Interviewer: How does a binder grip a helical surface where greasy side chains sit among charged ones? It has to cover the former without stranding the latter away from water. That is the problem posed by this YolD-like protein from Gracilibacillus, and our binder is a nanobody, numbered sequentially rather than by an antibody scheme.

The target: MHNDRGSIKWASLMLPEHVKILRDMWQEDETEAKKEIDEQQLEENAQILAESFFLKKKVAITYYNQNHYKTDHVAIIRIDRYNQTIRVENADLERITIPLENIWTVES

The starting nanobody: QVQLVESGGGLVQPRGSLRLSCAASGFTSPPLFESWYRQAPGKEREMVSTILVSSGRTNYSDSVKGRFTISRDNAKNTVYLHMNSLKPEDTAVYYCNAENIYEEPWGQGTQVTVSS

Designer: Every structure here is computed, and so is every verdict on binding; nothing is measured. At the start, the binder's CDR1 and CDR2 loops lie along the target helix bearing Ala50 and Phe54, while CDR3 reaches the target's Arg81 and Gln84.

Interviewer: The binder's Ser29 hydrogen-bonds to target Glu43, and its Thr50 rests on Phe54. How do S29T and T50L together affect the predicted favourability of binding?

Designer: It goes down, and the mutant finds no reliable pose. Both changes add bulk at existing contacts, so crowding is possible, but I cannot separate them.

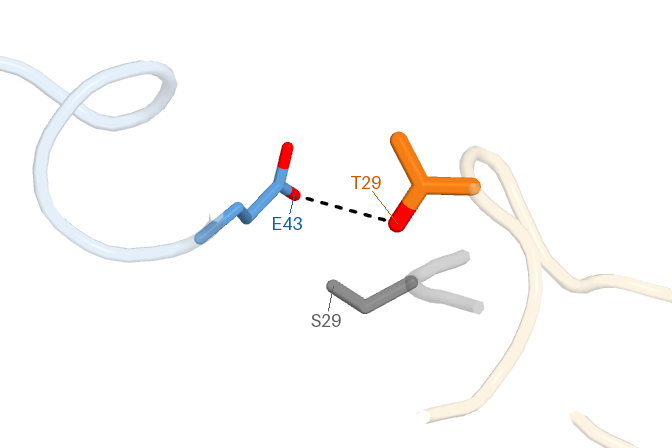
S29T beside Glu43, with the old side chain gray, the new one orange and target residues blue. Each close-up shows one of several predicted models, with close polar atoms joined by dashes; some don't hold up in repeat predictions, and the text doesn't count them.

Interviewer: Before I order N100A, Y102V and E104T, do they hurt? In CDR3, Asn100 grazes target Arg81, Tyr102 brushes Glu39, Leu42, Glu43 and Arg81, and Glu104 forms a salt bridge with Arg81.

Designer: Yes, predicted binding suffers. The placement is too uncertain to read contacts from. Removing a charge and an aromatic ring together may leave the loop too little to hold with.

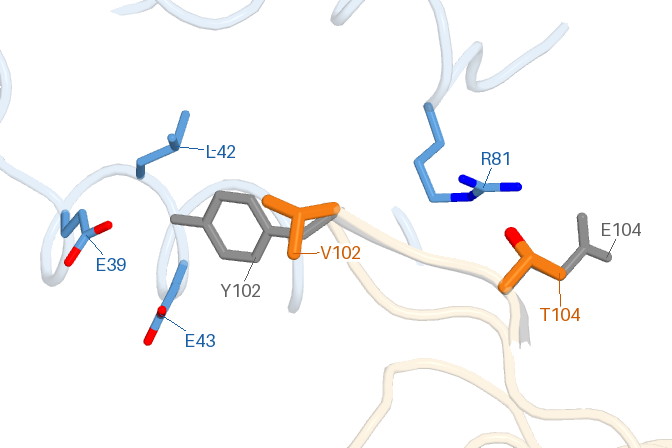
Y102V and E104T overlaid on the earlier pose, with target Glu39, Leu42, Glu43 and Arg81.

Interviewer: What consequence do S29A and F33P have? They replace CDR1's hydrogen bond to target Glu43 and the ring lying against Ala50 and Phe54.

Designer: Modelled binding becomes weaker, with no dependable pose. Alanine lacks the hydroxyl, and proline trades an aromatic surface for a constrained backbone; either could be responsible.

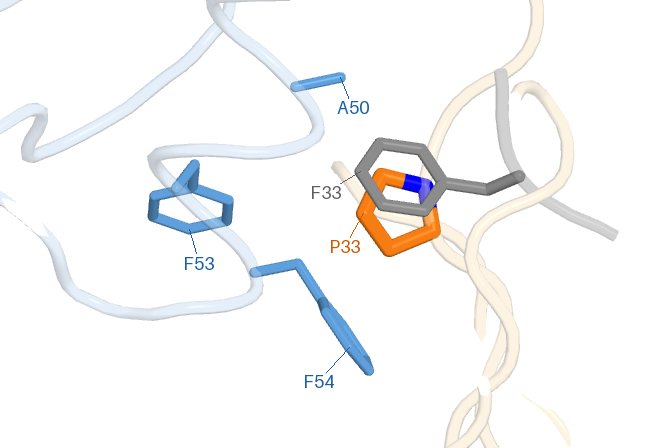
F33P with target Ala50, Phe53 and Phe54.

Interviewer: Comment on N100T alone, where the binder's asparagine only skims target Arg81.

Designer: It favours binding in the prediction and becomes the running best. Thr100 still hardly meets Arg81, but the binder's Pro30 now packs against Glu43 and its Ile101 against Ala46. The benefit looks indirect: branched threonine may steady CDR3 and adjust how the nanobody sits.

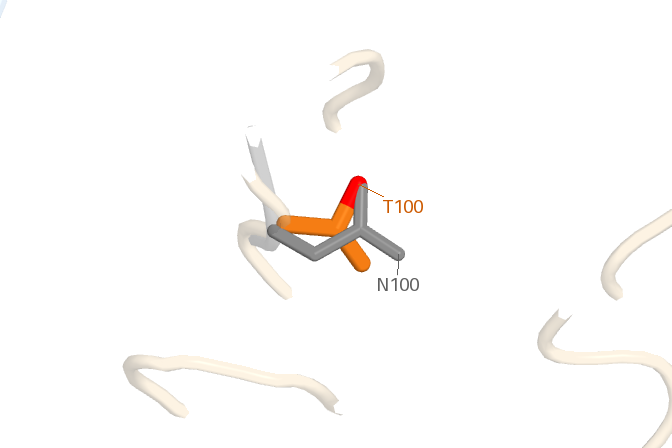
N100T, with no target residue close enough to draw.

Interviewer: Can a mutant with P30L, L32T and R57G out-bind the running best? Pro30 touches target Glu43, Leu32 covers Ala46, Gln47 and Ala50, and Arg57 lies on the target's Phe54 and Leu55.

Designer: No, it is predicted to fall far short, and no convincing complex emerges. Small alanines leave room on a helix for a partner's leucine, which threonine would probably fill poorly. The other changes may also loosen both loops.

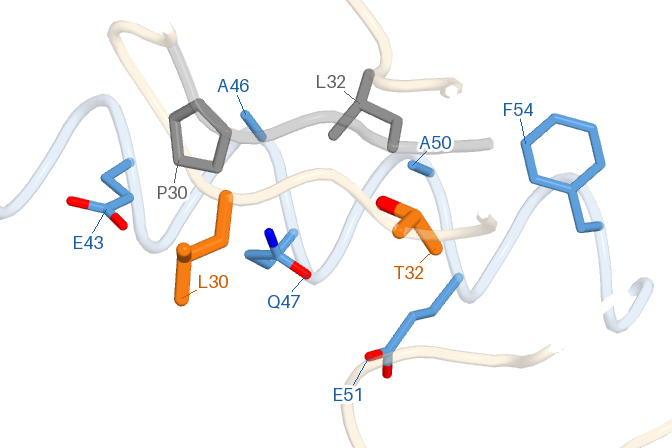
L32T and P30L with target Glu43, Ala46, Gln47 and Ala50.

Interviewer: How is binding affected by I101L, Y102E and E103T? Ile101 packs on target Leu42 and Ala46, with a backbone hydrogen bond to Gln84. Tyr102 now hydrogen-bonds to Glu39 and leans on it and Gln84, while Glu103 grazes Arg81.

Designer: Its computed favourability drops sharply, and the pose is unresolved. I suspect Glu102, which would bring a negative charge up to the target's Glu39, though it is not tested alone.

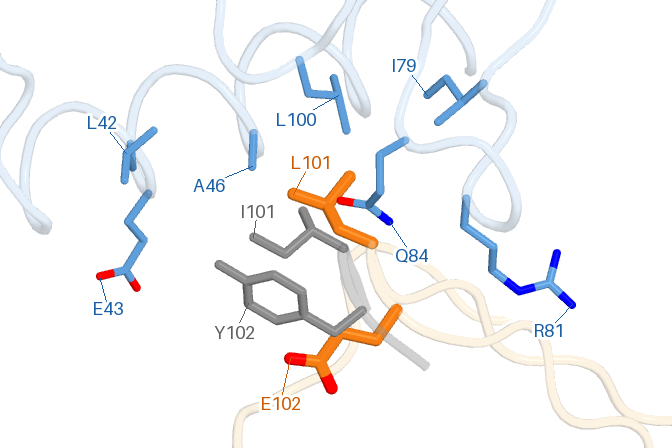
I101L and Y102E with target Leu42, Ala46, Arg81 and Gln84.

Interviewer: Would S55L, Y102R and E104S hurt? The binder's Ser55, in CDR2, just reaches target Glu51; Tyr102 holds Glu39, and Glu104 pairs with Arg81.

Designer: No, they are predicted to help greatly, and all are carried forward. Arg102 makes a salt bridge with Glu39 and a backbone hydrogen bond to Arg81. Ser104 touches Arg81 without the charge pairing. The binder's Leu55 packs against Glu51, and its Ser54 gains contact with Gln47 and a hydrogen bond to Glu51, although Ile101 leaves Leu42. Charge matching and a snugger CDR2 may both contribute.

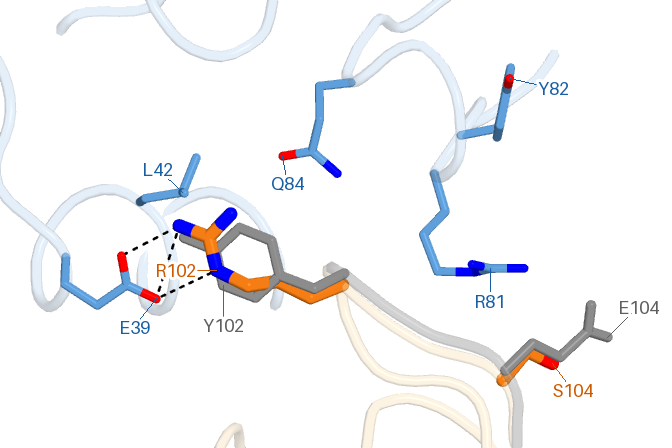
Y102R and E104S with target Glu39, Leu42, Arg81 and Gln84.

Interviewer: What follows from I101L, R102Y and S104D? Ile101 now sits against the target's Ala46 and Leu100, Arg102 pairs with Glu39, and Ser104 touches Arg81.

Designer: Predicted binding is about unchanged, so the running best stays. Leu101 contacts Leu42 and Ala46 and keeps the backbone bond to Gln84, while Tyr102 hydrogen-bonds to Glu39. Asp104 gains a salt bridge with Arg81, but the binder's Glu99 loses its own, and Ser29 loses its bond to Glu43. Gains and losses seem to cancel, so arginine is not the only workable residue at 102.

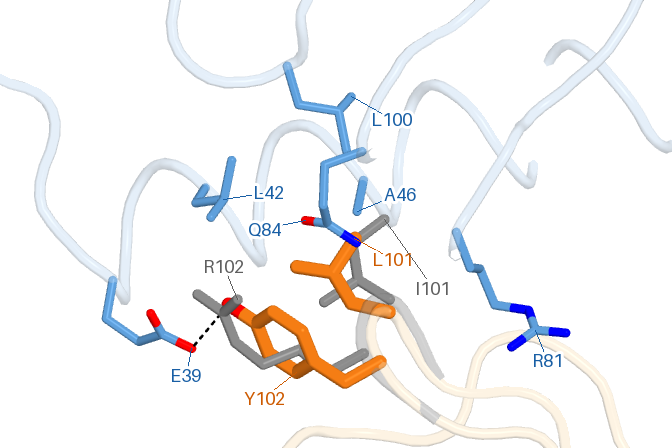
I101L and R102Y with target Glu39, Leu42, Ala46 and Gln84.

Interviewer: Do F33A, L55P and R102M favour or disfavour binding? The binder's Phe33 covers target Ala50 and Phe54, its Leu55 meets Glu51, and Arg102 pairs with Glu39.

Designer: They strongly disfavour it in the model, which cannot settle on a pose. Each loop gives something up: an aromatic ring, backbone freedom or a positive charge. The blame may be shared.

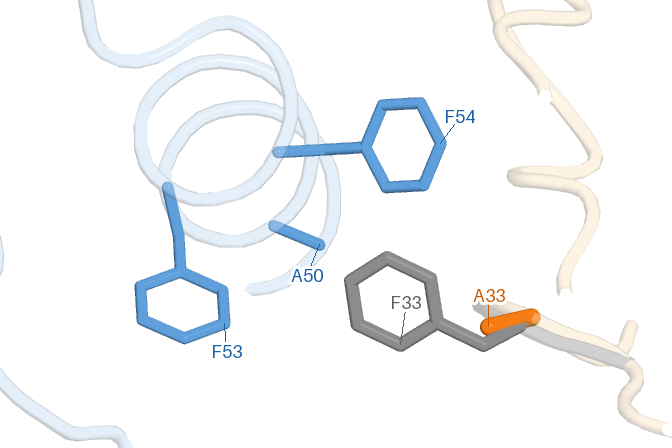
F33A overlaid on the earlier pose, with target Ala50, Phe53 and Phe54.

Interviewer: Can L55Y with N59Y beat the running best? The binder's Leu55 lies against target Glu51, and Asn59 against Phe54.

Designer: No, the prediction is far poorer, with no trustworthy placement. Tyrosine often suits interfaces, but these rigid rings may not fit where CDR2 already lies close to the helix.

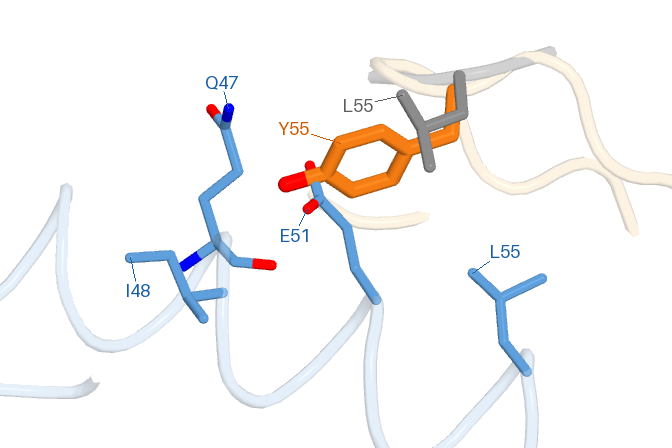
L55Y overlaid on the earlier pose, with the target's Gln47, Ile48, Glu51 and Leu55.

Interviewer: What do T28V, T100Q and I101S do to favourability? The binder's Thr28 and Thr100 only brush target Glu43 and Arg81 respectively, while Ile101 packs on the target's Ala46 and Leu100.

Designer: It falls steeply in the prediction, and the pose is uncertain. Serine is probably too small and polar for that hydrophobic patch, and glutamine may undo whatever Thr100 does for the loop.

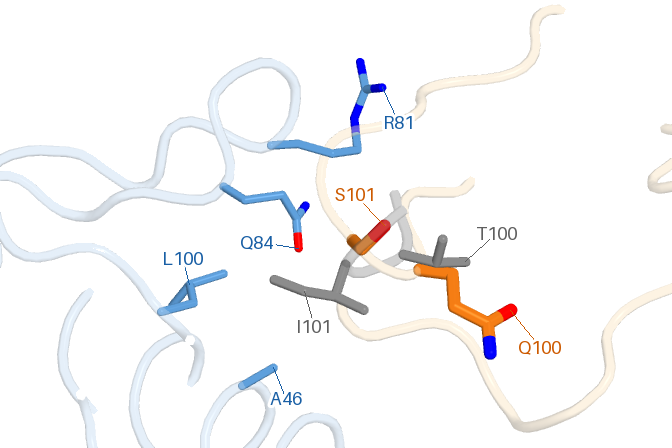
I101S and T100Q overlaid on the earlier pose, with target Ala46, Arg81, Gln84 and Leu100.

Interviewer: Before I order L52M, does it hurt? Leu52, in CDR2, nestles among target Ala50, Glu51 and Phe54.

Designer: Yes, modelled binding suffers badly, and no firm pose remains. Here the cost belongs to a single change. Methionine is also hydrophobic, but longer, unbranched and more flexible, so this spot appears to need leucine's shape as well as its greasiness.

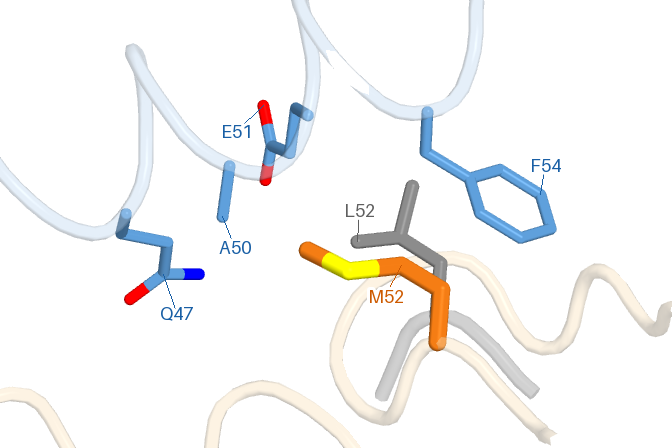
L52M with target Gln47, Ala50, Glu51 and Phe54.

Interviewer: What consequence do P31I and R57N have? The binder's Pro31 has no steady target contact, and Arg57 rests on the target's Phe54 and Leu55.

Designer: Predicted binding becomes stronger, and this is the new running best. Ile31 makes no steady contact either, Asn57 keeps the same partners, and Leu52 slips off Ala50. The contacts do not explain the gain. Perhaps CDR1 relaxes, or a shorter, neutral side chain suits that hydrophobic surface.

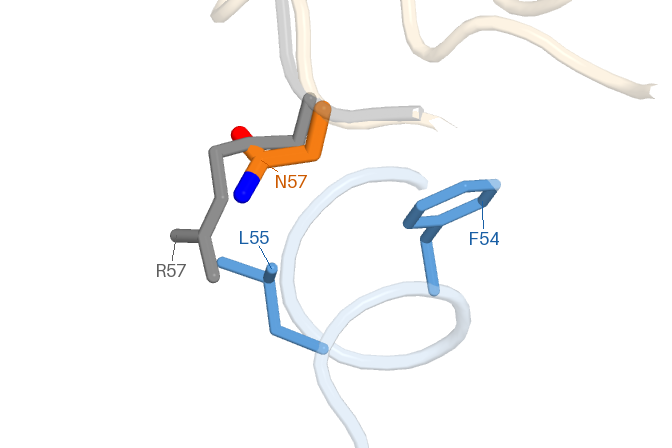
R57N with the target's Phe54 and Leu55.

Interviewer: Comment on L55R and S104G. The binder's Leu55 packs against target Glu51, and Ser104 now only grazes Arg81.

Designer: They neither favour nor disfavour predicted binding, and are not kept. Arg55 retains the packing and adds a salt bridge with Glu51, Gly104 stays marginal, and Leu52 regains Ala50. An exposed salt bridge may barely repay the cost of displacing water.

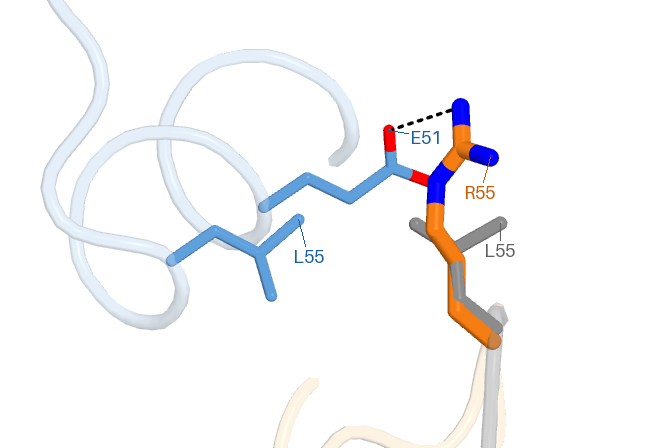
L55R with the target's Glu51 and Leu55.

Interviewer: Can L55E with I101V out-bind the running best? Again the binder's Leu55 meets target Glu51, while Ile101 contacts the target's Ala46, Leu100 and Gln84.

Designer: No, it is computed to fall far short. Glu55 still packs on Glu51, but sets like charges side by side. Val101 keeps Ala46 and the Gln84 backbone bond while exchanging Leu100 for Leu42, and the binder's Leu52 reaches the target's Leu55. Repulsion is the likelier cause, though the smaller valine may contribute.

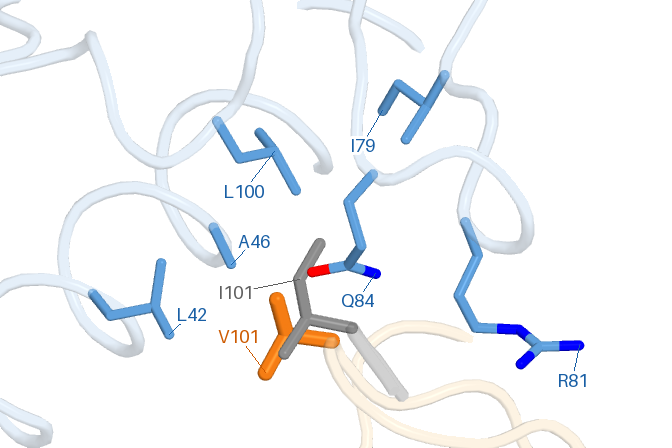
I101V with target Leu42, Ala46, Gln84 and Leu100.

Interviewer: How is favourability affected by S29A, L32P and S104D? Ser29 now just brushes target Glu39 and Glu43, Leu32 spans Ala46, Gln47 and Ala50, and Ser104 skims Arg81.

Designer: It goes far down in the prediction. Ala29 has no steady contact, Pro32 retains only Ala50, and Asp104 touches Arg81 without a salt bridge. The binder's Leu52 reaches the target's Leu55, but its Ser54 stops packing on Gln47 and its own Leu55 leaves Glu51. I suspect that proline uncovers the helix and shifts CDR2 as well.

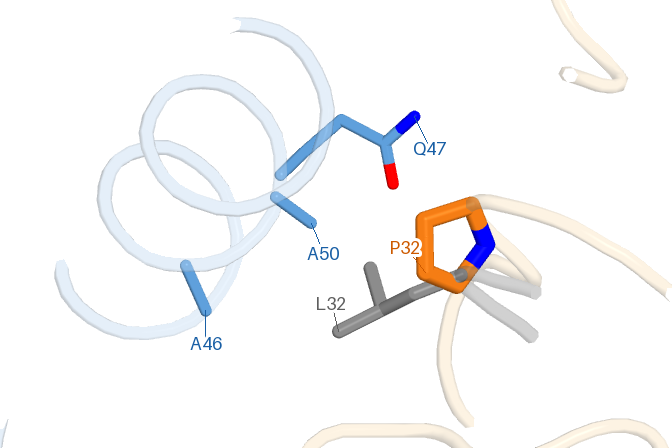
L32P with target Ala46, Gln47 and Ala50.

Interviewer: Which design comes out best overall?

Designer: The one carrying P31I, S55L, R57N, N100T, Y102R and E104S. It has a confidently modelled interface and is predicted to bind far better than the start.

Its sequence: QVQLVESGGGLVQPRGSLRLSCAASGFTSPILFESWYRQAPGKEREMVSTILVSLGNTNYSDSVKGRFTISRDNAKNTVYLHMNSLKPEDTAVYYCNAETIRESPWGQGTQVTVSS

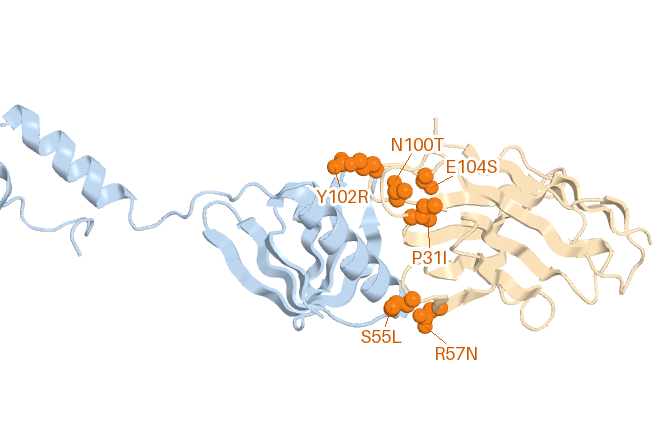
The whole final complex, with the target pale blue, the binder pale orange and side chains that differ from the start as orange spheres.

Interviewer: So what does this target want from a binder?

Designer: The predictions favour well-fitted hydrophobic cover over its Ala46, Ala50 and Phe54. The binder's Leu32, Phe33 and Leu52 supply that, with Thr50, Asn57 and Asn59 also resting on Phe54. Position 101 appears to need a sizeable aliphatic side chain near Ala46, its backbone bonded to Gln84, and threonine beats asparagine at 100.

Around that core, they favour Glu99 facing target Arg81, and arginine or tyrosine at 102 facing Glu39. Target Glu51 takes a hydrogen bond from Ser54 and accepts leucine or arginine at binder position 55. Position 104 seems permissive, and extra salt bridges do not guarantee a predicted gain.

Avoid methionine at 52. Less certainly, because these changes come in groups, avoid acids at 55 or 102, proline or small residues at 32 and 33, serine at 101, and paired tyrosines at 55 and 59.